# Mutating a minibinder against a MarR family regulator

The target was a MarR family winged helix-turn-helix transcriptional regulator from Oscillospiraceae.

Target sequence: MTVRQQMKELCSCLCRQDELYATLARRHGMSFHTALTLYALDQDGGCTQKQIAENWLIPKQTVNTVVKDLERRGYVSLRAGRDQKEKLVDLTPAGRAFAAPCLQEIYELEDRAVDAMGQERFREMVEANTAFTRAFAREVHGA

Starting binder sequence: MEEILRRVKEYFAKHPEAREVFLRAAPGEGDYRELFRLAKRMMPPEMFLLATKAAAEAWEELRQ

Modelled complex:
Amino acid sequence: MTVRQQMKELCSCLCRQDELYATLARRHGMSFHTALTLYALDQDGGCTQKQIAENWLIPKQTVNTVVKDLERRGYVSLRAGRDQKEKLVDLTPAGRAFAAPCLQEIYELEDRAVDAMGQERFREMVEANTAFTRAFAREVHGA
Amino acid sequence: MEEILRRVKEYFAKHPEAREVFLRAAPGEGDYRELFRLAKRMMPPEMFLLATKAAAEAWEELRQ
């Protein structure tokens, strides 16, 4: 199997994984980007809208729209960060409760998929993916 | 929402252990993801969903 074919298979897997997360979001009545924003806040805790957008590759305007809606609904709060220019976004107790059915199903299904794969094989996959991402990033930025 | 809140409060009155775990998870205390996992396993599936809805829409009333 050529590198061209292997890269096509990898990209196909990543796209299918995104569709699975989108399916779970829809099951819980959420847009993909709303679910992803909640996932990011649950993983990273207090972070700026810029950090959410950059770390999770969500368009900045989309993050702003989602955060404004969640704030209006009482699901997130904004607090002063170190810099004062950008506020940190945190889930409120209501926000954590709103997100919990979706996020808990995601975590349960992820855990079962990892168990089916086996923890060692999953660790090897994460290490290999990380190594490729670093190598590719060096070529992209060094070009 | 008043009916959902009533049902959840009735359940929590009968199951104080589930109430304690759930009301600590939502504020984000400690390992709150594990607390949500535990609350979900302790409660009937329908009741967990009602409790999350009550907390999302009426947090202050629920925690009283």
């Amino acid at each position: 199997m050529t590198v061209r074919q292997q890269m096509k298979e990898l990209c196909s897997c990543l796209c299918r994984q995104d569709e699975l997360y989108a399916t779970l979001a829809r099951r819980h009545g959420m847009s993909f980007h709303t679910a992803l924003t909640l996932y990011a806040l649950d993983q990273d805790g207090g972070c700026t809208q810029k950090q959410i957008a950059e770390n999770w590759l969500i368009p900045k305007q989309t993050v702003n729209t989602v955060v404004k809606d969640l704030e209006r609904r009482g699901y997130v709060s904004l607090r002063a960060g170190r810099d004062q220019k950008e506020k940190l976004v945190d889930l409120t107790p209501a926000g954590r409760a709103f997100a919990a059915p979706c996020l808990q199903e995601i975590y349960e299904l992820e855990d079962r998929a990892v168990d089916a794969m086996g923890q060692e094989r999953f660790r090897e996959m994460v290490e290999a993916n990380t190594a490729f991402t670093r190598a590719f990033a060096r070529e992209v930025h060094g070009a | 929402m008043e009916e959902i809140l009533r049902r959840v409060k009735e359940y929590f009155a009968k199951h104080p252990e589930a109430r304690e775990v759930f009301l600590r998870a939502a504020p984000g205390e400690g390992d709150y993801r594990e607390l949500f996992r535990l609350a979900k396993r302790m409660m009937p599936p329908e009741m967990f969903l009602l409790a999350t809805k009550a907390a999302a829409e009426a947090w202050e009333e629920l925690r009283q």

Nothing here was measured; every structure and every effect on binding is a prediction.

## Leu38 to Lys and Thr52 to Asn

Mutating the binder's Leu38 to Lys and Thr52 to Asn made the modelled interaction much weaker than the starting design's. Thr52, in helix 4, had rested against target Pro101, while Leu38, in helix 3, had no lasting target contact. The mutant could not be placed reliably, and neither mutation could be blamed alone.

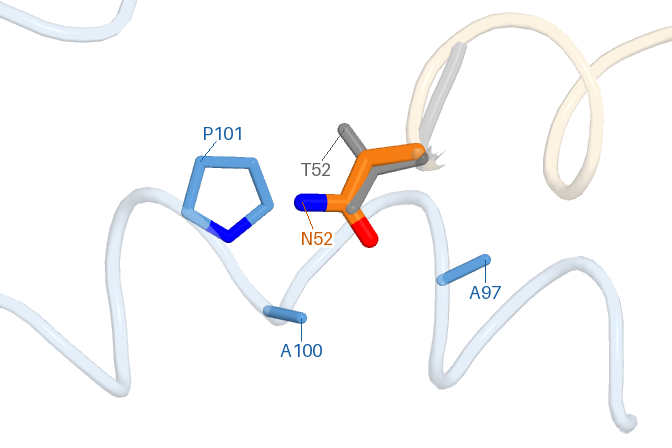
Thr52 to Asn, overlaid on the earlier pose, with the old side chain gray, the new one orange and target Ala97, Ala100 and Pro101 blue. Throughout, dashed lines are the polar contacts of just the one model drawn; only those that persist from model to model count as bonds in the text.

## Ala26 to Met, Gly28 to Tyr and Arg37 to Lys

The combination of Ala26 to Met, Gly28 to Tyr and Arg37 to Lys was disfavored by the calculation. In helix 2, Met26 added target Ala97 to alanine's contact with Pro93. Tyr28, in a loop, leaned on target Arg96, and Lys37 stayed peripheral. However, binder Pro27 lost its backbone hydrogen bond to target Arg96, and binder Tyr32 lost part of its hold on target Asp42, perhaps outweighing the gains.

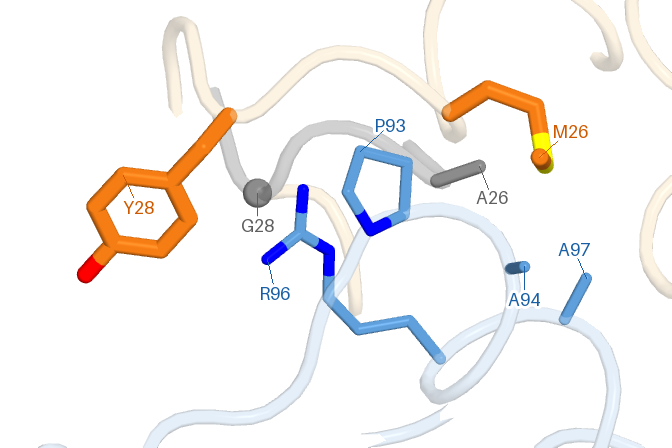
Ala26 to Met and Gly28 to Tyr, with target Pro93, Ala94, Arg96 and Ala97.

## Ala26 to Lys and Gly28 to His

With Ala26 to Lys and Gly28 to His, the design was expected to be a far weaker binder. No dependable pose emerged. Ala26 had sat against target Pro93, a nonpolar ring that may suit a charge poorly, though the histidine could also have contributed.

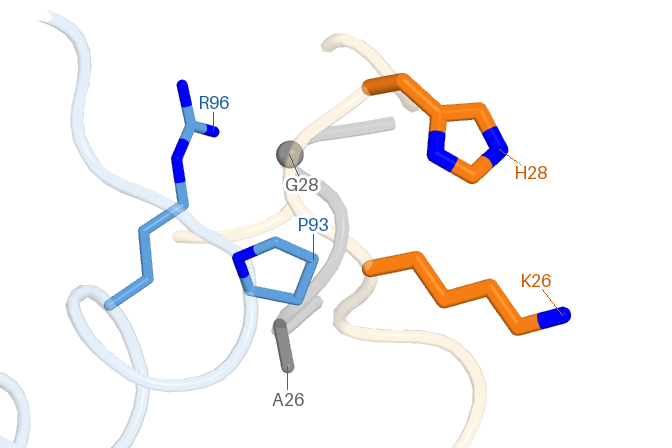
Ala26 to Lys and Gly28 to His, with target Pro93 and Arg96.

## Glu57 to Pro

The single mutation Glu57 to Pro was far inferior by the score. Glu57 had no persistent target contact, yet the mutant's placement became uncertain. Proline lacks the amide hydrogen a helix uses, so it may have distorted helix 4 where binder Ala56 met target Tyr75 and Phe98.

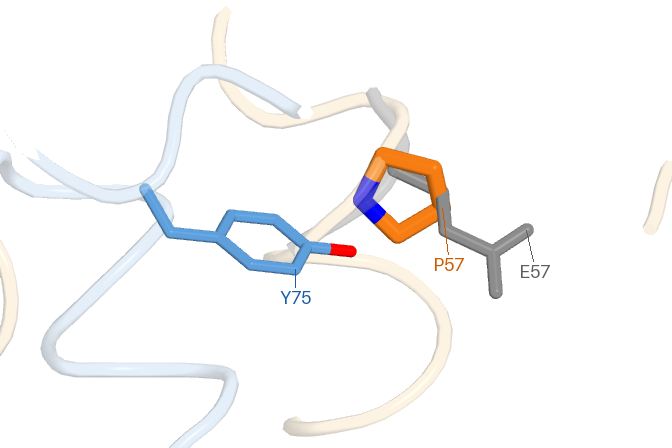
Glu57 to Pro, shown with target Tyr75.

## Thr52 to Asn and Ala58 to Ser

Pairing Thr52 to Asn with Ala58 to Ser was strongly disfavored by the calculation. Asn52 kept the contact with target Pro101 and added Ala97, while loop position 58 made no steady contact before or after. These contacts did not explain the drop.

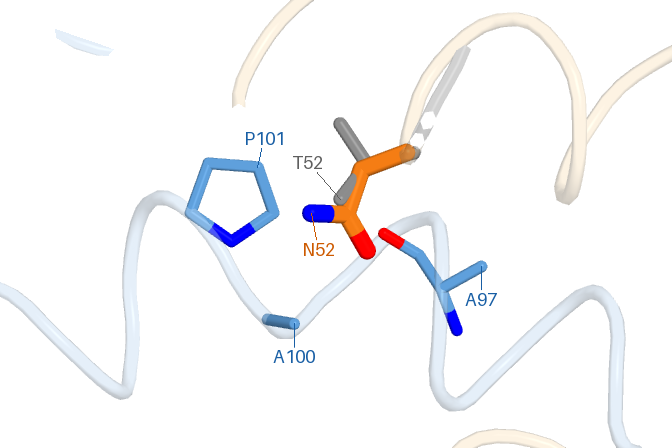
Thr52 to Asn beside target Ala97, Ala100 and Pro101.

## Ala26 to Val and Lys40 to Trp

Ala26 to Val with Lys40 to Trp left the modelled interaction about the same, and the starting design remained the running best. Val26 reproduced alanine's contacts. Trp40 lay against target Gln104 and Glu108 but gave up lysine's salt bridge to the latter, which binder Arg41 took over. Binder Phe48 gained contact with target Ala100 and Pro101, while binder Tyr32 loosened on target Asp42 and binder Arg33 left target Tyr107. Gains and losses plausibly cancelled.

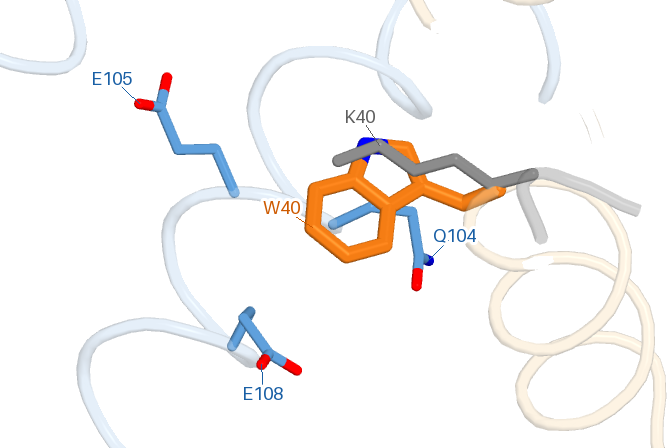
Lys40 to Trp, with target Gln104, Glu105 and Glu108.

## Arg37 to Ser and Leu49 to Ile

The mutant carrying Arg37 to Ser and Leu49 to Ile was inferior by the score. Position 37 still only grazed target Gln104, and Ile49 met target Pro101 as leucine had, so the contacts offered no explanation. Both new residues are poorer helix formers than those they replaced, which may have mattered.

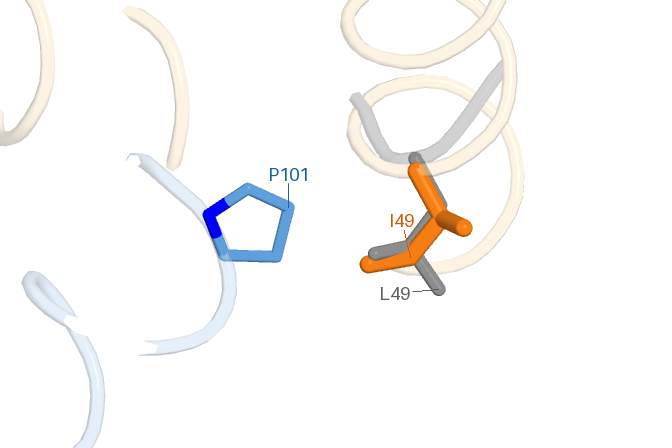
Leu49 to Ile next to target Pro101.

## Tyr32 to Lys, Arg37 to Gln and Thr52 to Phe

Together, Tyr32 to Lys, Arg37 to Gln and Thr52 to Phe greatly weakened the modelled interaction. The binder found no convincing position. Tyr32, in helix 3, had hydrogen-bonded to target Asp42 and lain against both it and Arg96. Losing that ring, or crowding target Pro101 with phenylalanine, could have been responsible.

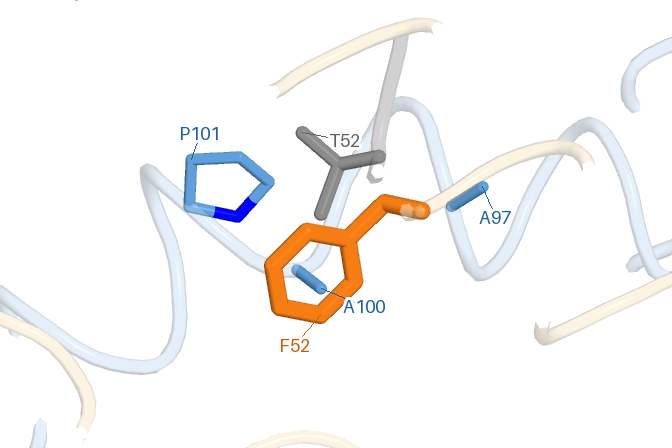
Thr52 to Phe, with target Ala97, Ala100 and Pro101.

## Ala26 to Leu

On its own, Ala26 to Leu made the modelled interaction stronger, and this mutant became the running best. Leu26 kept the contact with target Pro93 and the backbone hydrogen bond to Arg96, and now also nestled against Arg96 and Ala97. Binder Ala56 reached target Ala97 too. The larger aliphatic side chain probably covered this patch of target helix more fully than a methyl group could.

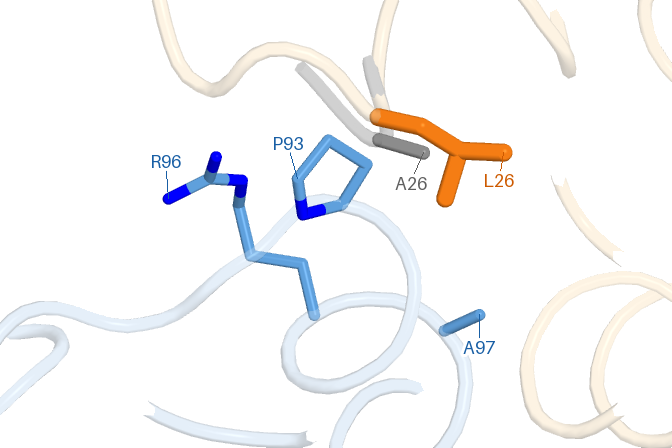
Ala26 to Leu among target Pro93, Arg96 and Ala97.

## Pro27 to Ala and Thr52 to Asn

Adding Pro27 to Ala and Thr52 to Asn to the Leu26 design was favored by the calculation, and both were carried forward. Ala27 preserved the backbone hydrogen bond to target Arg96, and Asn52 touched target Ala97 as well as Pro101. Meanwhile binder Leu26 slipped off target Pro93, and binder Arg33 lost its salt bridge to target Asp42. Since Asn52 had appeared in two strongly disfavored mutants, either Ala27 supplied the gain or asparagine's effect depended on its companions.

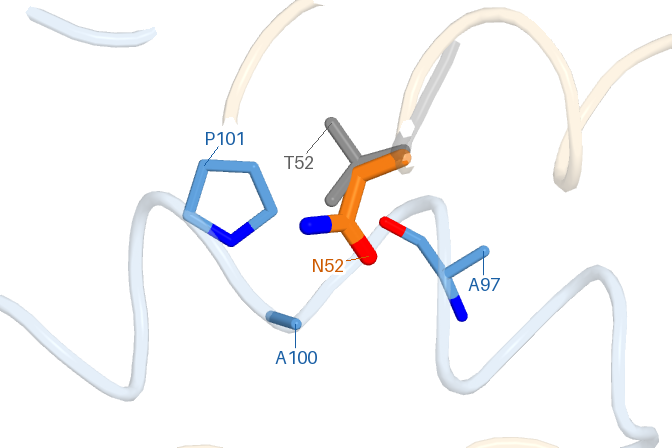
Thr52 to Asn, with target Ala97, Ala100 and Pro101.

## Lys14 to Glu, Leu26 to Val and Phe48 to Trp

The mutant with Lys14 to Glu, Leu26 to Val and Phe48 to Trp was expected to be a stronger binder and became the running best. In helix 4, Phe48 had only brushed target Pro101 and Gln104, whereas the broader indole settled against both and against Ala100. Val26 regained target Pro93 while keeping Ala97, and position 14, in helix 1, stayed out of steady contact. Tryptophan was a plausible source of the gain, but it was not tested alone.

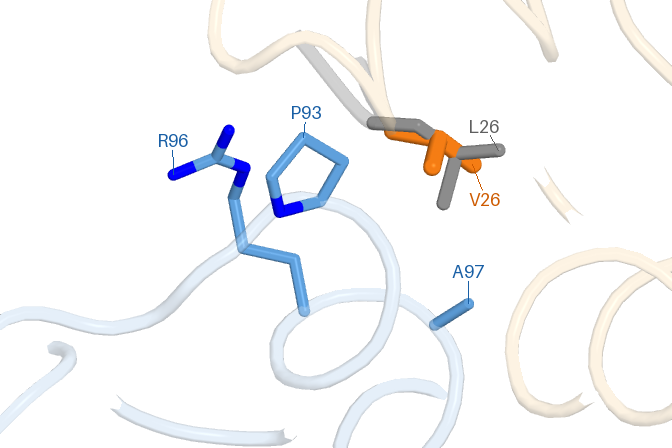
Leu26 to Val beside target Pro93, Arg96 and Ala97.

## Arg33 to Ala and Phe36 to His

Changing Arg33 to Ala and Phe36 to His, both in helix 3, gave a mutant far inferior by the score. Ala33 kept a backbone hydrogen bond to target Gln104 but lost arginine's hydrogen bond to the target's Asp42 backbone and its contacts with Asp42 and Tyr107. Phe36 had spanned target Arg96, Ala100 and Gln104; the smaller, more polar histidine reached only Ala100. Binder Tyr32 and Lys40 also lost contacts, suggesting that the whole helix face had loosened.

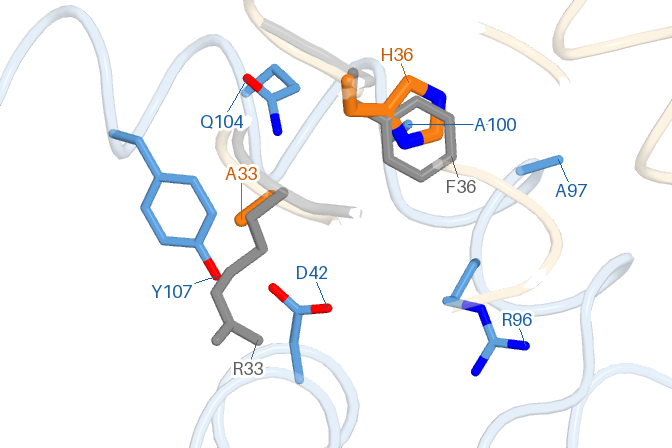
Arg33 to Ala and Phe36 to His, with target Asp42, Arg96, Ala100, Gln104 and Tyr107.

## Val26 to Trp and Ala56 to Val

Val26 to Trp combined with Ala56 to Val was heavily disfavored by the calculation. No trustworthy complex was obtained. Val26 had fitted against target Pro93 and Ala97, and Ala56 against target Tyr75, Ala97 and Phe98. Extra bulk at either site may have held the binder off this surface.

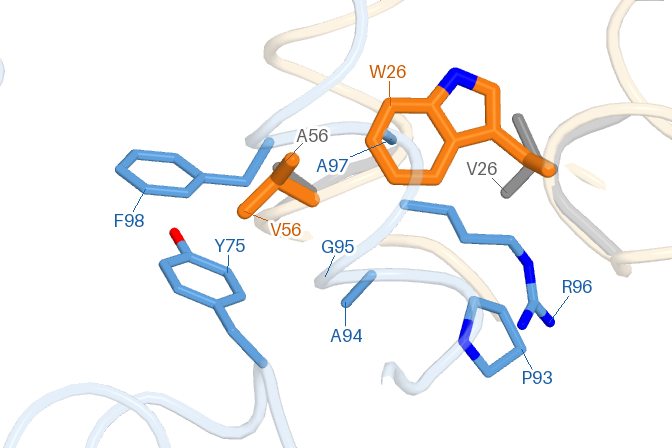
Val26 to Trp and Ala56 to Val, overlaid on the earlier pose, with target Tyr75, Pro93, Arg96, Ala97 and Phe98.

## Ala56 to Leu

With Ala56 to Leu alone, the modelled interaction got weaker. Leucine retained target Ala97 and Phe98 but exchanged Tyr75 for Ala94, and binder Asn52 lost touch with target Ala97. The site apparently suited a methyl group better than a larger hydrophobic side chain.

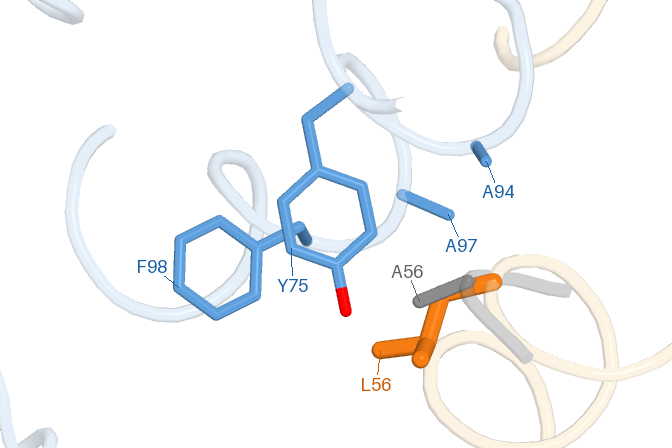
Ala56 to Leu among target Tyr75, Ala94, Ala97 and Phe98.

## Val26 to Asp

Val26 to Asp was expected to give a much weaker binder. The mutant could not be positioned with confidence. Aspartate is close to valine in size, so the likely problem was the cost of stripping water from a carboxylate against the target's nonpolar Pro93 and Ala97, even with target Arg96 nearby.

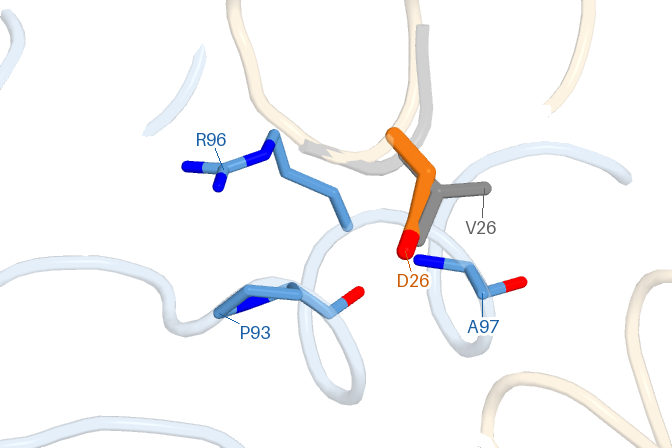
Val26 to Asp, overlaid on the earlier pose, with target Pro93, Arg96 and Ala97.

## Leu50 to Ala and Asn52 to Leu

Leu50 to Ala with Asn52 to Leu was inferior to the running best by the score. Position 50 had no stable target contact either way. Leu52 added target Ala100 to Ala97 and Pro101, but binder Trp48 lost target Ala100 and Pro101, as though the two competed for one surface. Binder Arg33 also lost its backbone hydrogen bond to target Gln104. New salt bridges from binder Arg33 and Arg37 to target Asp42 and Asp111, respectively, seemingly did not compensate.

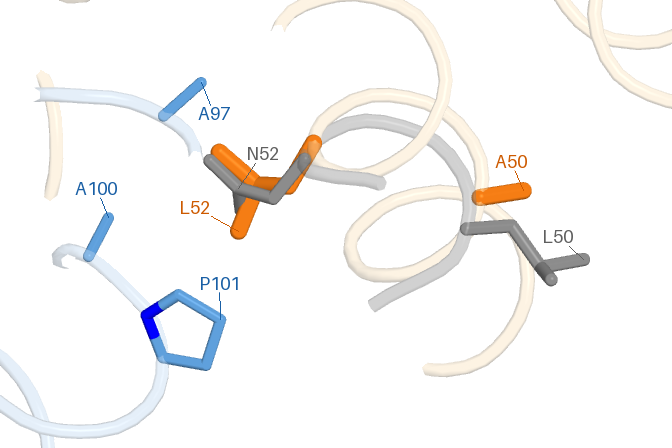
Leu50 to Ala and Asn52 to Leu, with target Ala97, Ala100 and Pro101.

## The final design and what the target wants

The best design overall carried Lys14 to Glu, Ala26 to Val, Pro27 to Ala, Phe48 to Trp and Thr52 to Asn. It was far superior to the start by the score, with a confidently predicted interface.

Final binder sequence: MEEILRRVKEYFAEHPEAREVFLRAVAGEGDYRELFRLAKRMMPPEMWLLANKAAAEAWEELRQ

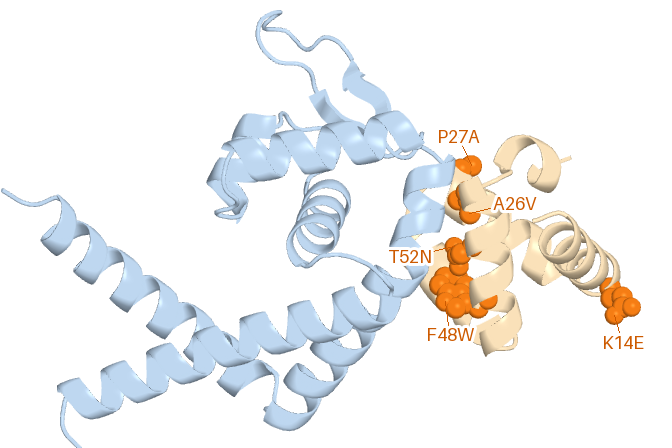
The final complex, with the target pale blue, the binder pale orange and side chains that differ from the start as orange spheres.

The predictions favored a binder that closely covered the target's helical surface from Pro93 to Glu108 while holding Asp42. At binder position 26 they preferred a medium aliphatic side chain, valine or leucine, with the backbone of positions 26 and 27 bonding to target Arg96. Along helix 3, the best design kept Tyr32 and Arg33 as hydrogen-bonding partners for target Asp42, aromatic Phe36 across target Arg96, Ala100 and Gln104, and Lys40 opposite target Glu108, although that lysine appeared replaceable.

In helix 4, the favored arrangement was a broad aromatic at 48, leucine at 49 and a modestly sized residue at 52 around target Pro101, with a small alanine at 56 facing target Tyr75 and Phe98. Binder Trp59 covered target Pro93 but was never varied.

The calculation disfavored charge at binder position 26, bulk at 56 and proline at 57, as well as combinations that replaced Tyr32, or Arg33 and Phe36. New contacts were no guarantee of stronger predicted binding when existing ones were lost alongside them.